Researcher: Which surface does this antibody Fv cover on its target, Chromosome 19 open reading frame 12 from Otolemur garnettii?

The target sequence is: MPLMVGDMMKLLCSVSEGRKMQAAVKHSGRAALVTGAVAFVGGLVGGPPGIAVGGAVGGLLGAWMTSGQFKPVPQILMELPPSEQQKLFNEAAAIVSNLDWTDAVQLTALVMGSEALQQQLLAMLTDYVTKELRAEVRYDD

The starting Fv is: VH: QVQLVQSGAEVKKPGASVKVSCKAFGYTSTNRAIHWVRQAPGQGLEWVGWIDFINGLTKYAQKFQGRVTMTRDTSISTAYMELSRLRSDDTAVYYCARQSNDDLYYYFDVWGQGTMVTVSS VL: DIQMTQSPSSVSASVGDRVTIACRASQDISNNLNWYQQRPGKAPQLLIYAASNLQSGVPSRFSGSGSGTDFTLTINSLQPEDFATYYCQQSRYPPWTFGGGTKLEIK

Modeller: It covers a mostly helical surface running from Glu91 to Lys131, along with Arg19 and a strand bearing Tyr139. Structures and binding changes alike are computed predictions, with no measurement to confirm them. Residues marked heavy or light belong to the antibody, and all others to the target. Numbering is sequential along each chain, not by an antibody scheme.

Researcher: With the starting design as the current lead, what does light Asp28Glu do?

Modeller: The modelled interface holds level, so the lead stays. In CDR-L1, aspartate forms a salt bridge with Lys131, while the longer glutamate simply rests against it. That bridge appears dispensable.

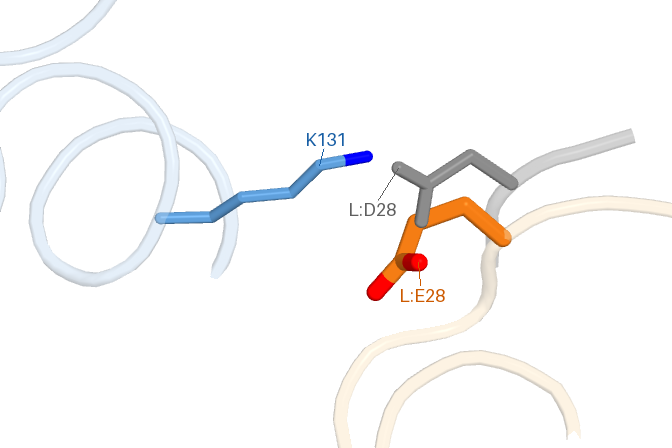
Light Asp28Glu beside Lys131, with the old side chain gray, the new one orange and target residues blue. These views use one predicted model apiece and draw its polar contacts as dashes; the discussion ignores those that don't recur across predictions.

Researcher: And heavy Asn55Ser?

Modeller: This candidate is about as likely to bind, by the model, and is not kept. The CDR-H2 asparagine hydrogen-bonds to the Gly113 backbone, whereas serine only grazes Gly113 and Ser114, suggesting that the bond adds little.

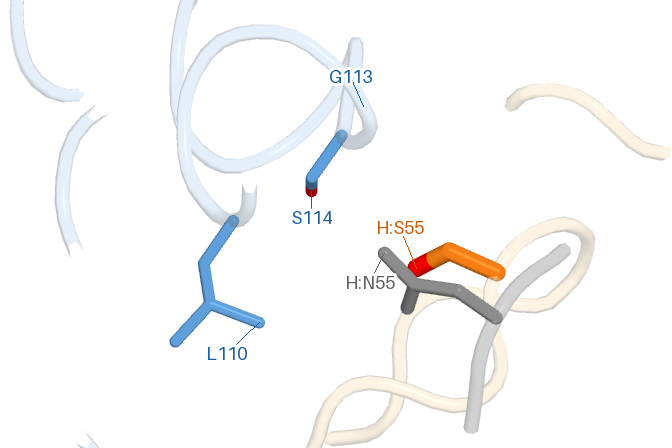
Heavy Asn55Ser near Leu110, Gly113 and Ser114.

Researcher: What about light Asn32Val?

Modeller: The modelled interface deteriorates sharply. Asparagine in CDR-L1 hydrogen-bonds to Asp127, and with valine the antibody has no reliable placement. A branched, nonpolar side chain probably makes a poor neighbour for that carboxylate.

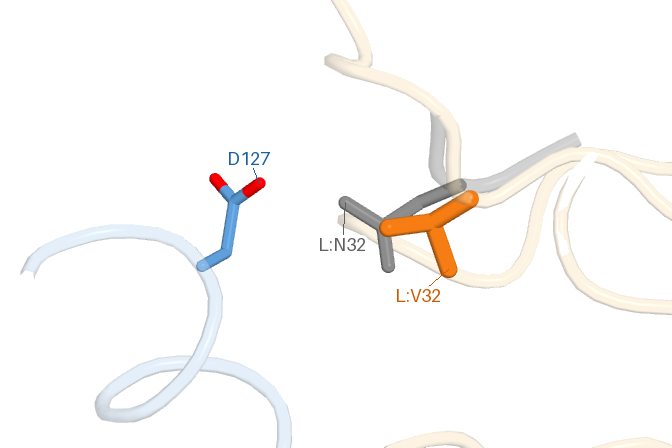
Light Asn32Val beside Asp127.

Researcher: How does heavy Asp52Tyr fare?

Modeller: By the model, it is far less likely to bind. The CDR-H2 aspartate sits against Ser114 and hydrogen-bonds to it. Tyrosine yields no trustworthy pose, perhaps because its ring cannot fit where a short polar group does.

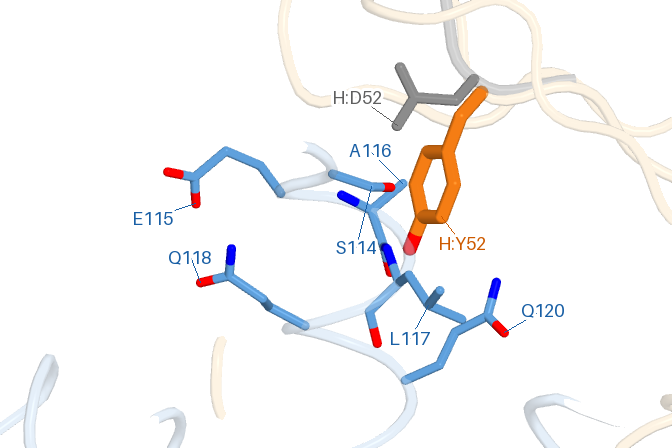
Heavy Asp52Tyr laid onto the lead's pose, near Ser114, Glu115 and Leu117.

Researcher: What happens with heavy Leu57Lys?

Modeller: The modelled interface deteriorates badly. This CDR-H2 leucine nestles against Leu99 and Leu110, while the lysine candidate cannot be placed with confidence. The likely cost is putting a charge on a hydrophobic patch.

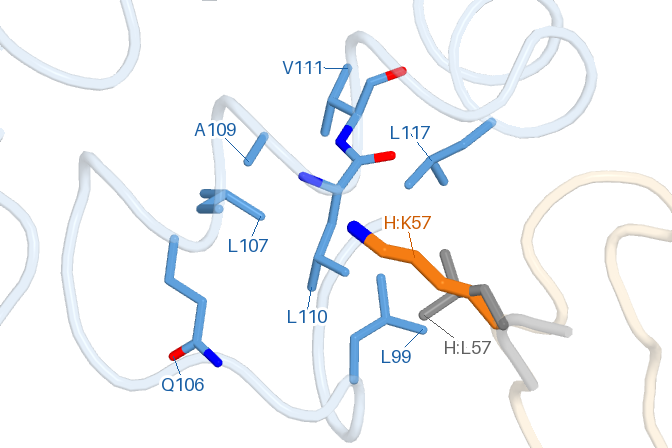
Heavy Leu57Lys laid onto the lead's pose, near Leu99, Leu110 and Leu117.

Researcher: And light Arg92Tyr?

Modeller: Binding becomes much less likely, by the model. The CDR-L3 arginine forms salt bridges with both Glu91 and Asp127. Neutral tyrosine can replace neither, which may explain why no dependable pose emerges.

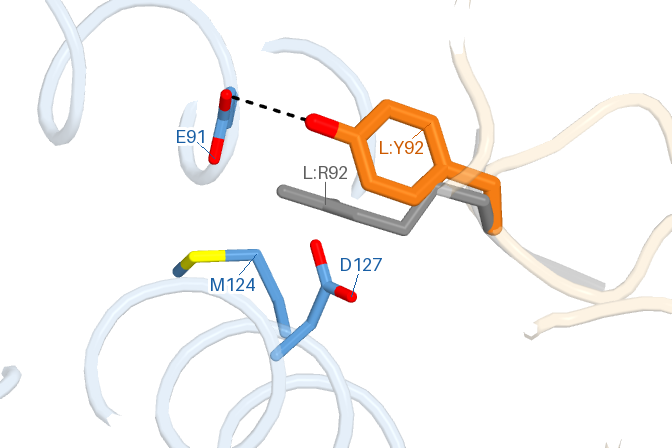
Light Arg92Tyr with Glu91, Met124 and Asp127.

Researcher: What does heavy Asp102Thr do?

Modeller: It makes the modelled interface deteriorate greatly, leaving the pose uncertain. This CDR-H3 aspartate bonds to Gln119 through its backbone, which threonine also has, so the contacts do not explain the result.

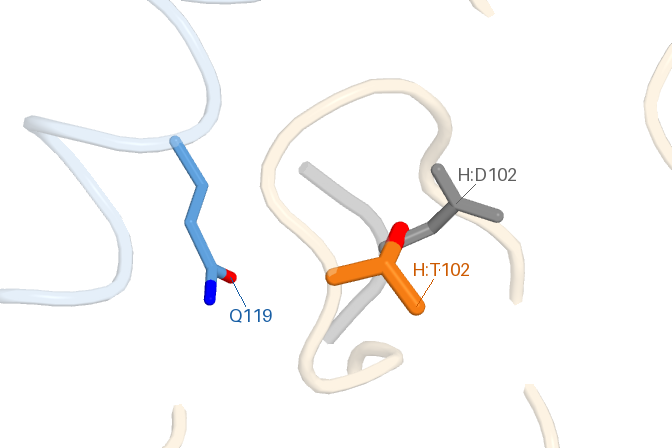
Heavy Asp102Thr beside Gln119.

Researcher: How about heavy Tyr106Gly?

Modeller: That candidate is far less likely to bind, by the model. The CDR-H3 tyrosine lies against Gln120, and glycine gives no settled arrangement. Removing the ring plausibly costs both packing and support for the loop.

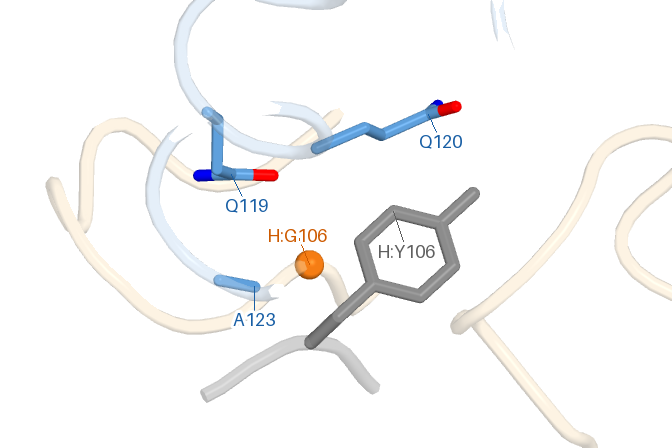
Heavy Tyr106Gly with Gln119, Gln120 and Ala123.

Researcher: What about light Asn32Lys?

Modeller: The modelled interface improves, and this candidate becomes the current lead. Lysine lies against Asp127 in place of asparagine's hydrogen bond, and heavy Asp103 gains a backbone-to-backbone hydrogen bond with Ala123. Unlike valine, lysine brings a positive charge that may suit its acidic neighbour, although no salt bridge is predicted.

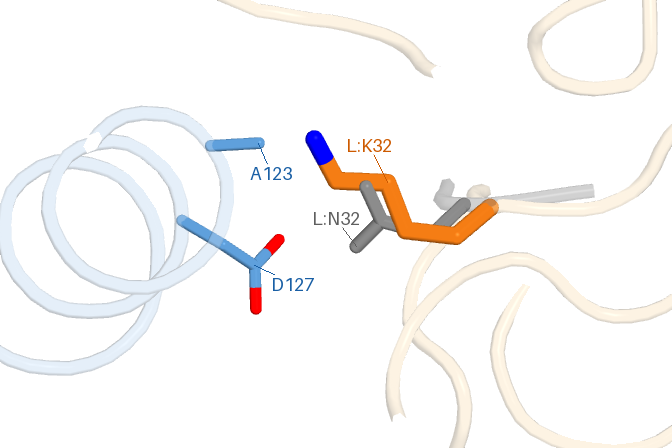
Light Asn32Lys with Ala123 and Asp127.

Researcher: How does heavy Asp52Tyr fare on this lead?

Modeller: Again the modelled interface deteriorates steeply. Aspartate's hydrogen bond and close fit with Ser114 give way to an unreliable pose, so the light-chain lysine offers no rescue.

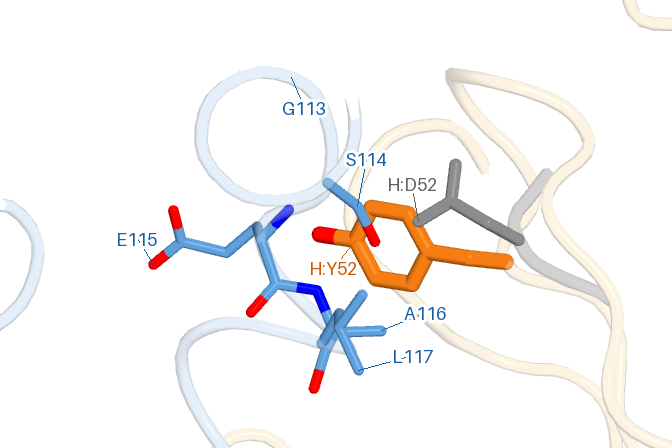
Heavy Asp52Tyr laid onto the lead's pose, along Gly113 to Leu117.

Researcher: And heavy Leu104Arg?

Modeller: It is more likely to bind, by the model, and joins light Asn32Lys in the current lead. Just before the change, this CDR-H3 leucine touches Thr126. Arginine keeps that contact, reaches Tyr139 and hydrogen-bonds to the Val137 backbone, while heavy Asp103 also gains contact with Tyr139. A long side chain tipped with hydrogen-bond donors seems well suited to this strand.

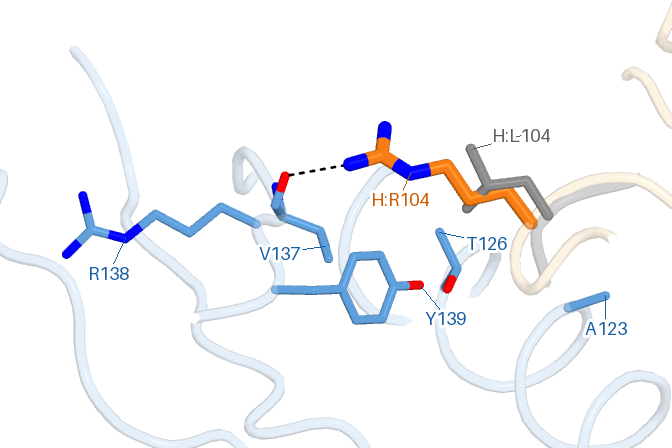
Heavy Leu104Arg with Thr126, Val137 and Tyr139.

Researcher: What happens with heavy Asp103Gly?

Modeller: The model makes binding far less likely. This CDR-H3 aspartate fits against Arg19, Leu122 and Tyr139, forms a salt bridge with Arg19 and bonds to Gln119 and the Ala123 backbone, though it lies near the similarly charged Glu115. Glycine leaves no convincing pose, possibly because it empties that space and loosens the loop.

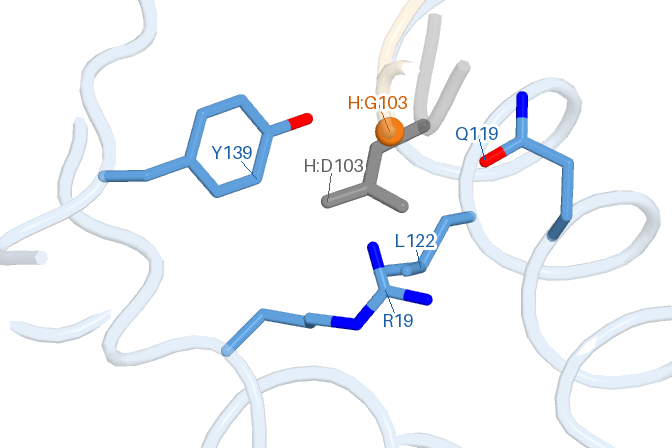
Heavy Asp103Gly with Arg19, Gln119, Leu122 and Tyr139.

Researcher: What does heavy Ser29Phe do?

Modeller: The modelled interface is essentially unchanged, and the lead stands. Neither residue at this CDR-H1 position makes lasting contact with the target.

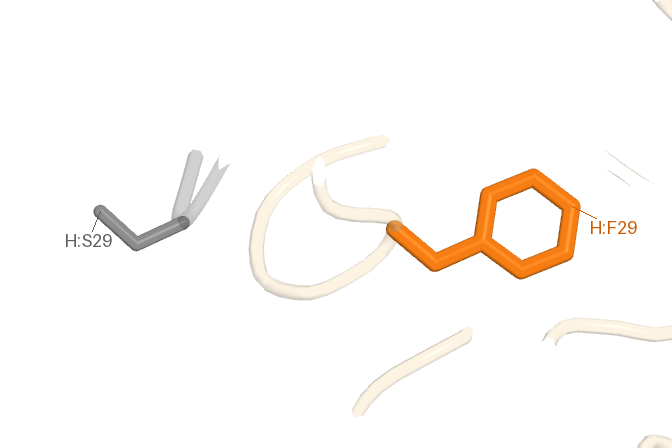
Heavy Ser29Phe, with the old binder laid onto the new pose and no target residue close enough to draw.

Researcher: And heavy Asp52Tyr, with heavy Arg104 present?

Modeller: It remains far less likely to bind, by the model. Aspartate still bonds to Ser114 in the lead, and the tyrosine candidate still cannot be placed reliably, which points to a local problem of fit.

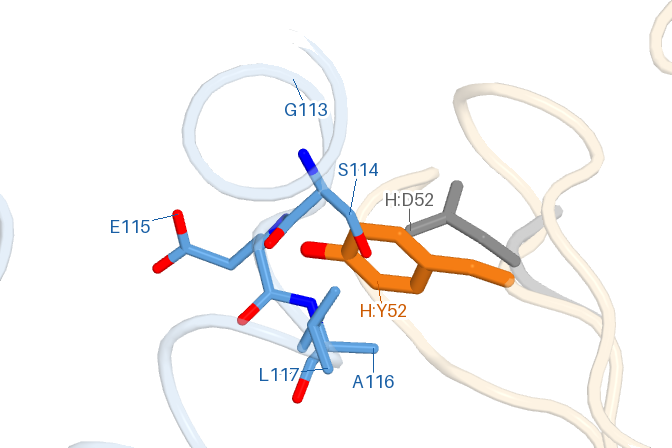
Heavy Asp52Tyr laid onto the lead's pose, near Gly113, Ser114 and Glu115.

Researcher: How about heavy Tyr106Arg?

Modeller: The modelled interface deteriorates severely. Tyrosine's contact with Gln120 gives way to an uncertain pose. Since both glycine and arginine fare poorly, the position probably needs the aromatic ring rather than size alone.

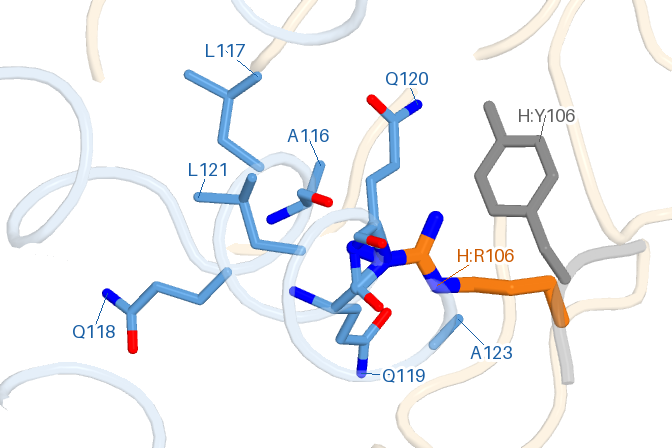
Heavy Tyr106Arg near Ala116, Gln119, Gln120 and Ala123.

Researcher: What about light Trp96Gly?

Modeller: The modelled interface improves, and the change enters the current lead. The CDR-L3 tryptophan leans on Gln120, whereas glycine has no persistent target contact. Nearby, light Pro94 gains contact with Gln120 and loses it with the target's Ala94. Removing the bulky ring may let the loop settle differently, but the contacts explain the gain only partly.

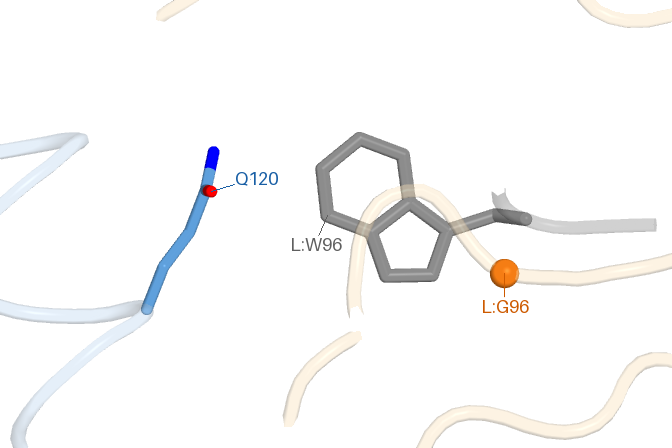
Light Trp96Gly beside Gln120.

Researcher: How does heavy Asp103Asn fare?

Modeller: By the model, binding is about equally likely, so aspartate stays. Asparagine still touches Leu122 and Tyr139, and its backbone bonds to Thr126 instead of Ala123. It loses the Arg19 salt bridge but also the like-charge pairing with Glu115. Meanwhile, Gln119 trades its bond with heavy Asn101 for bonds with heavy Gln99 and the backbones of heavy Asp102 and heavy Tyr105. Set beside glycine, this suggests that filling the site matters more than charge.

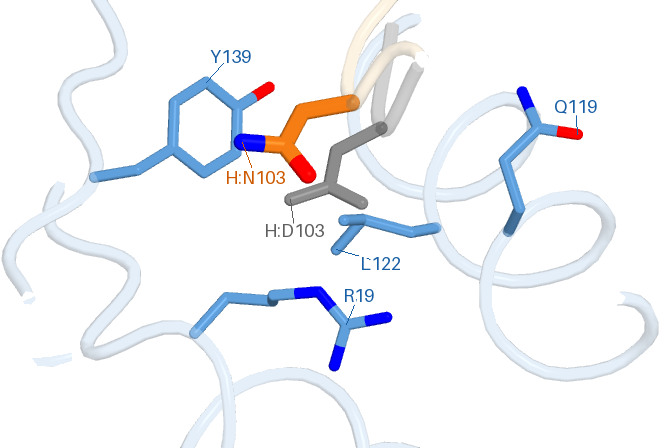
Heavy Asp103Asn with Arg19, Gln119, Leu122 and Tyr139.

Researcher: Which candidate ranks highest overall?

Modeller: The one carrying light Asn32Lys + heavy Leu104Arg + light Trp96Gly. By the model, it is far more likely to bind than the starting design, and its interface is predicted with moderate confidence.

Its sequence is: VH: QVQLVQSGAEVKKPGASVKVSCKAFGYTSTNRAIHWVRQAPGQGLEWVGWIDFINGLTKYAQKFQGRVTMTRDTSISTAYMELSRLRSDDTAVYYCARQSNDDRYYYFDVWGQGTMVTVSS VL: DIQMTQSPSSVSASVGDRVTIACRASQDISNKLNWYQQRPGKAPQLLIYAASNLQSGVPSRFSGSGSGTDFTLTINSLQPEDFATYYCQQSRYPPGTFGGGTKLEIK

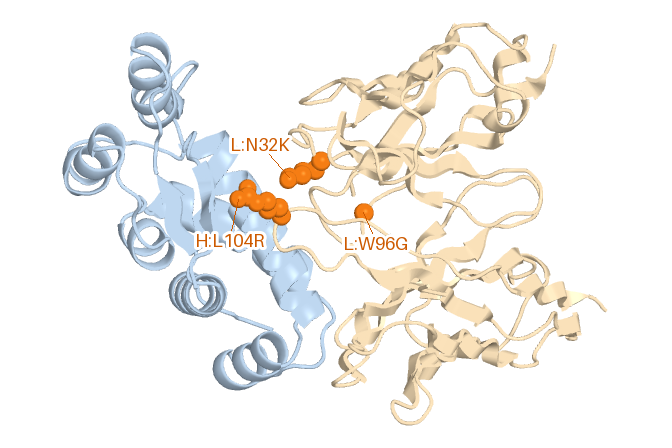
The whole final complex, with the target pale blue, the binder pale orange and side chains that differ from the start as orange spheres.

Researcher: So what does this target want from a binder?

Modeller: The predictions favor positive side chains facing its acidic patch, with light Arg92 bridging Glu91 and Asp127 and light Lys32 beside Asp127. In CDR-H2, they favor short, polar heavy Asp52 at Ser114 and hydrophobic heavy Leu57 against Leu99 and Leu110. In CDR-H3, they favor keeping heavy Asp102, with aspartate or asparagine at heavy 103, arginine at heavy 104 reaching the strand, and aromatic heavy Tyr106 against Gln120. At light 96, glycine is preferred to tryptophan.

Light 28, heavy 29 and heavy 55 tolerate the changes tried. The predictions argue against a bulky ring at heavy 52, charge at heavy 57, threonine at heavy 102, glycine at heavy 103, loss of the ring at heavy 106, valine at light 32 and tyrosine at light 92.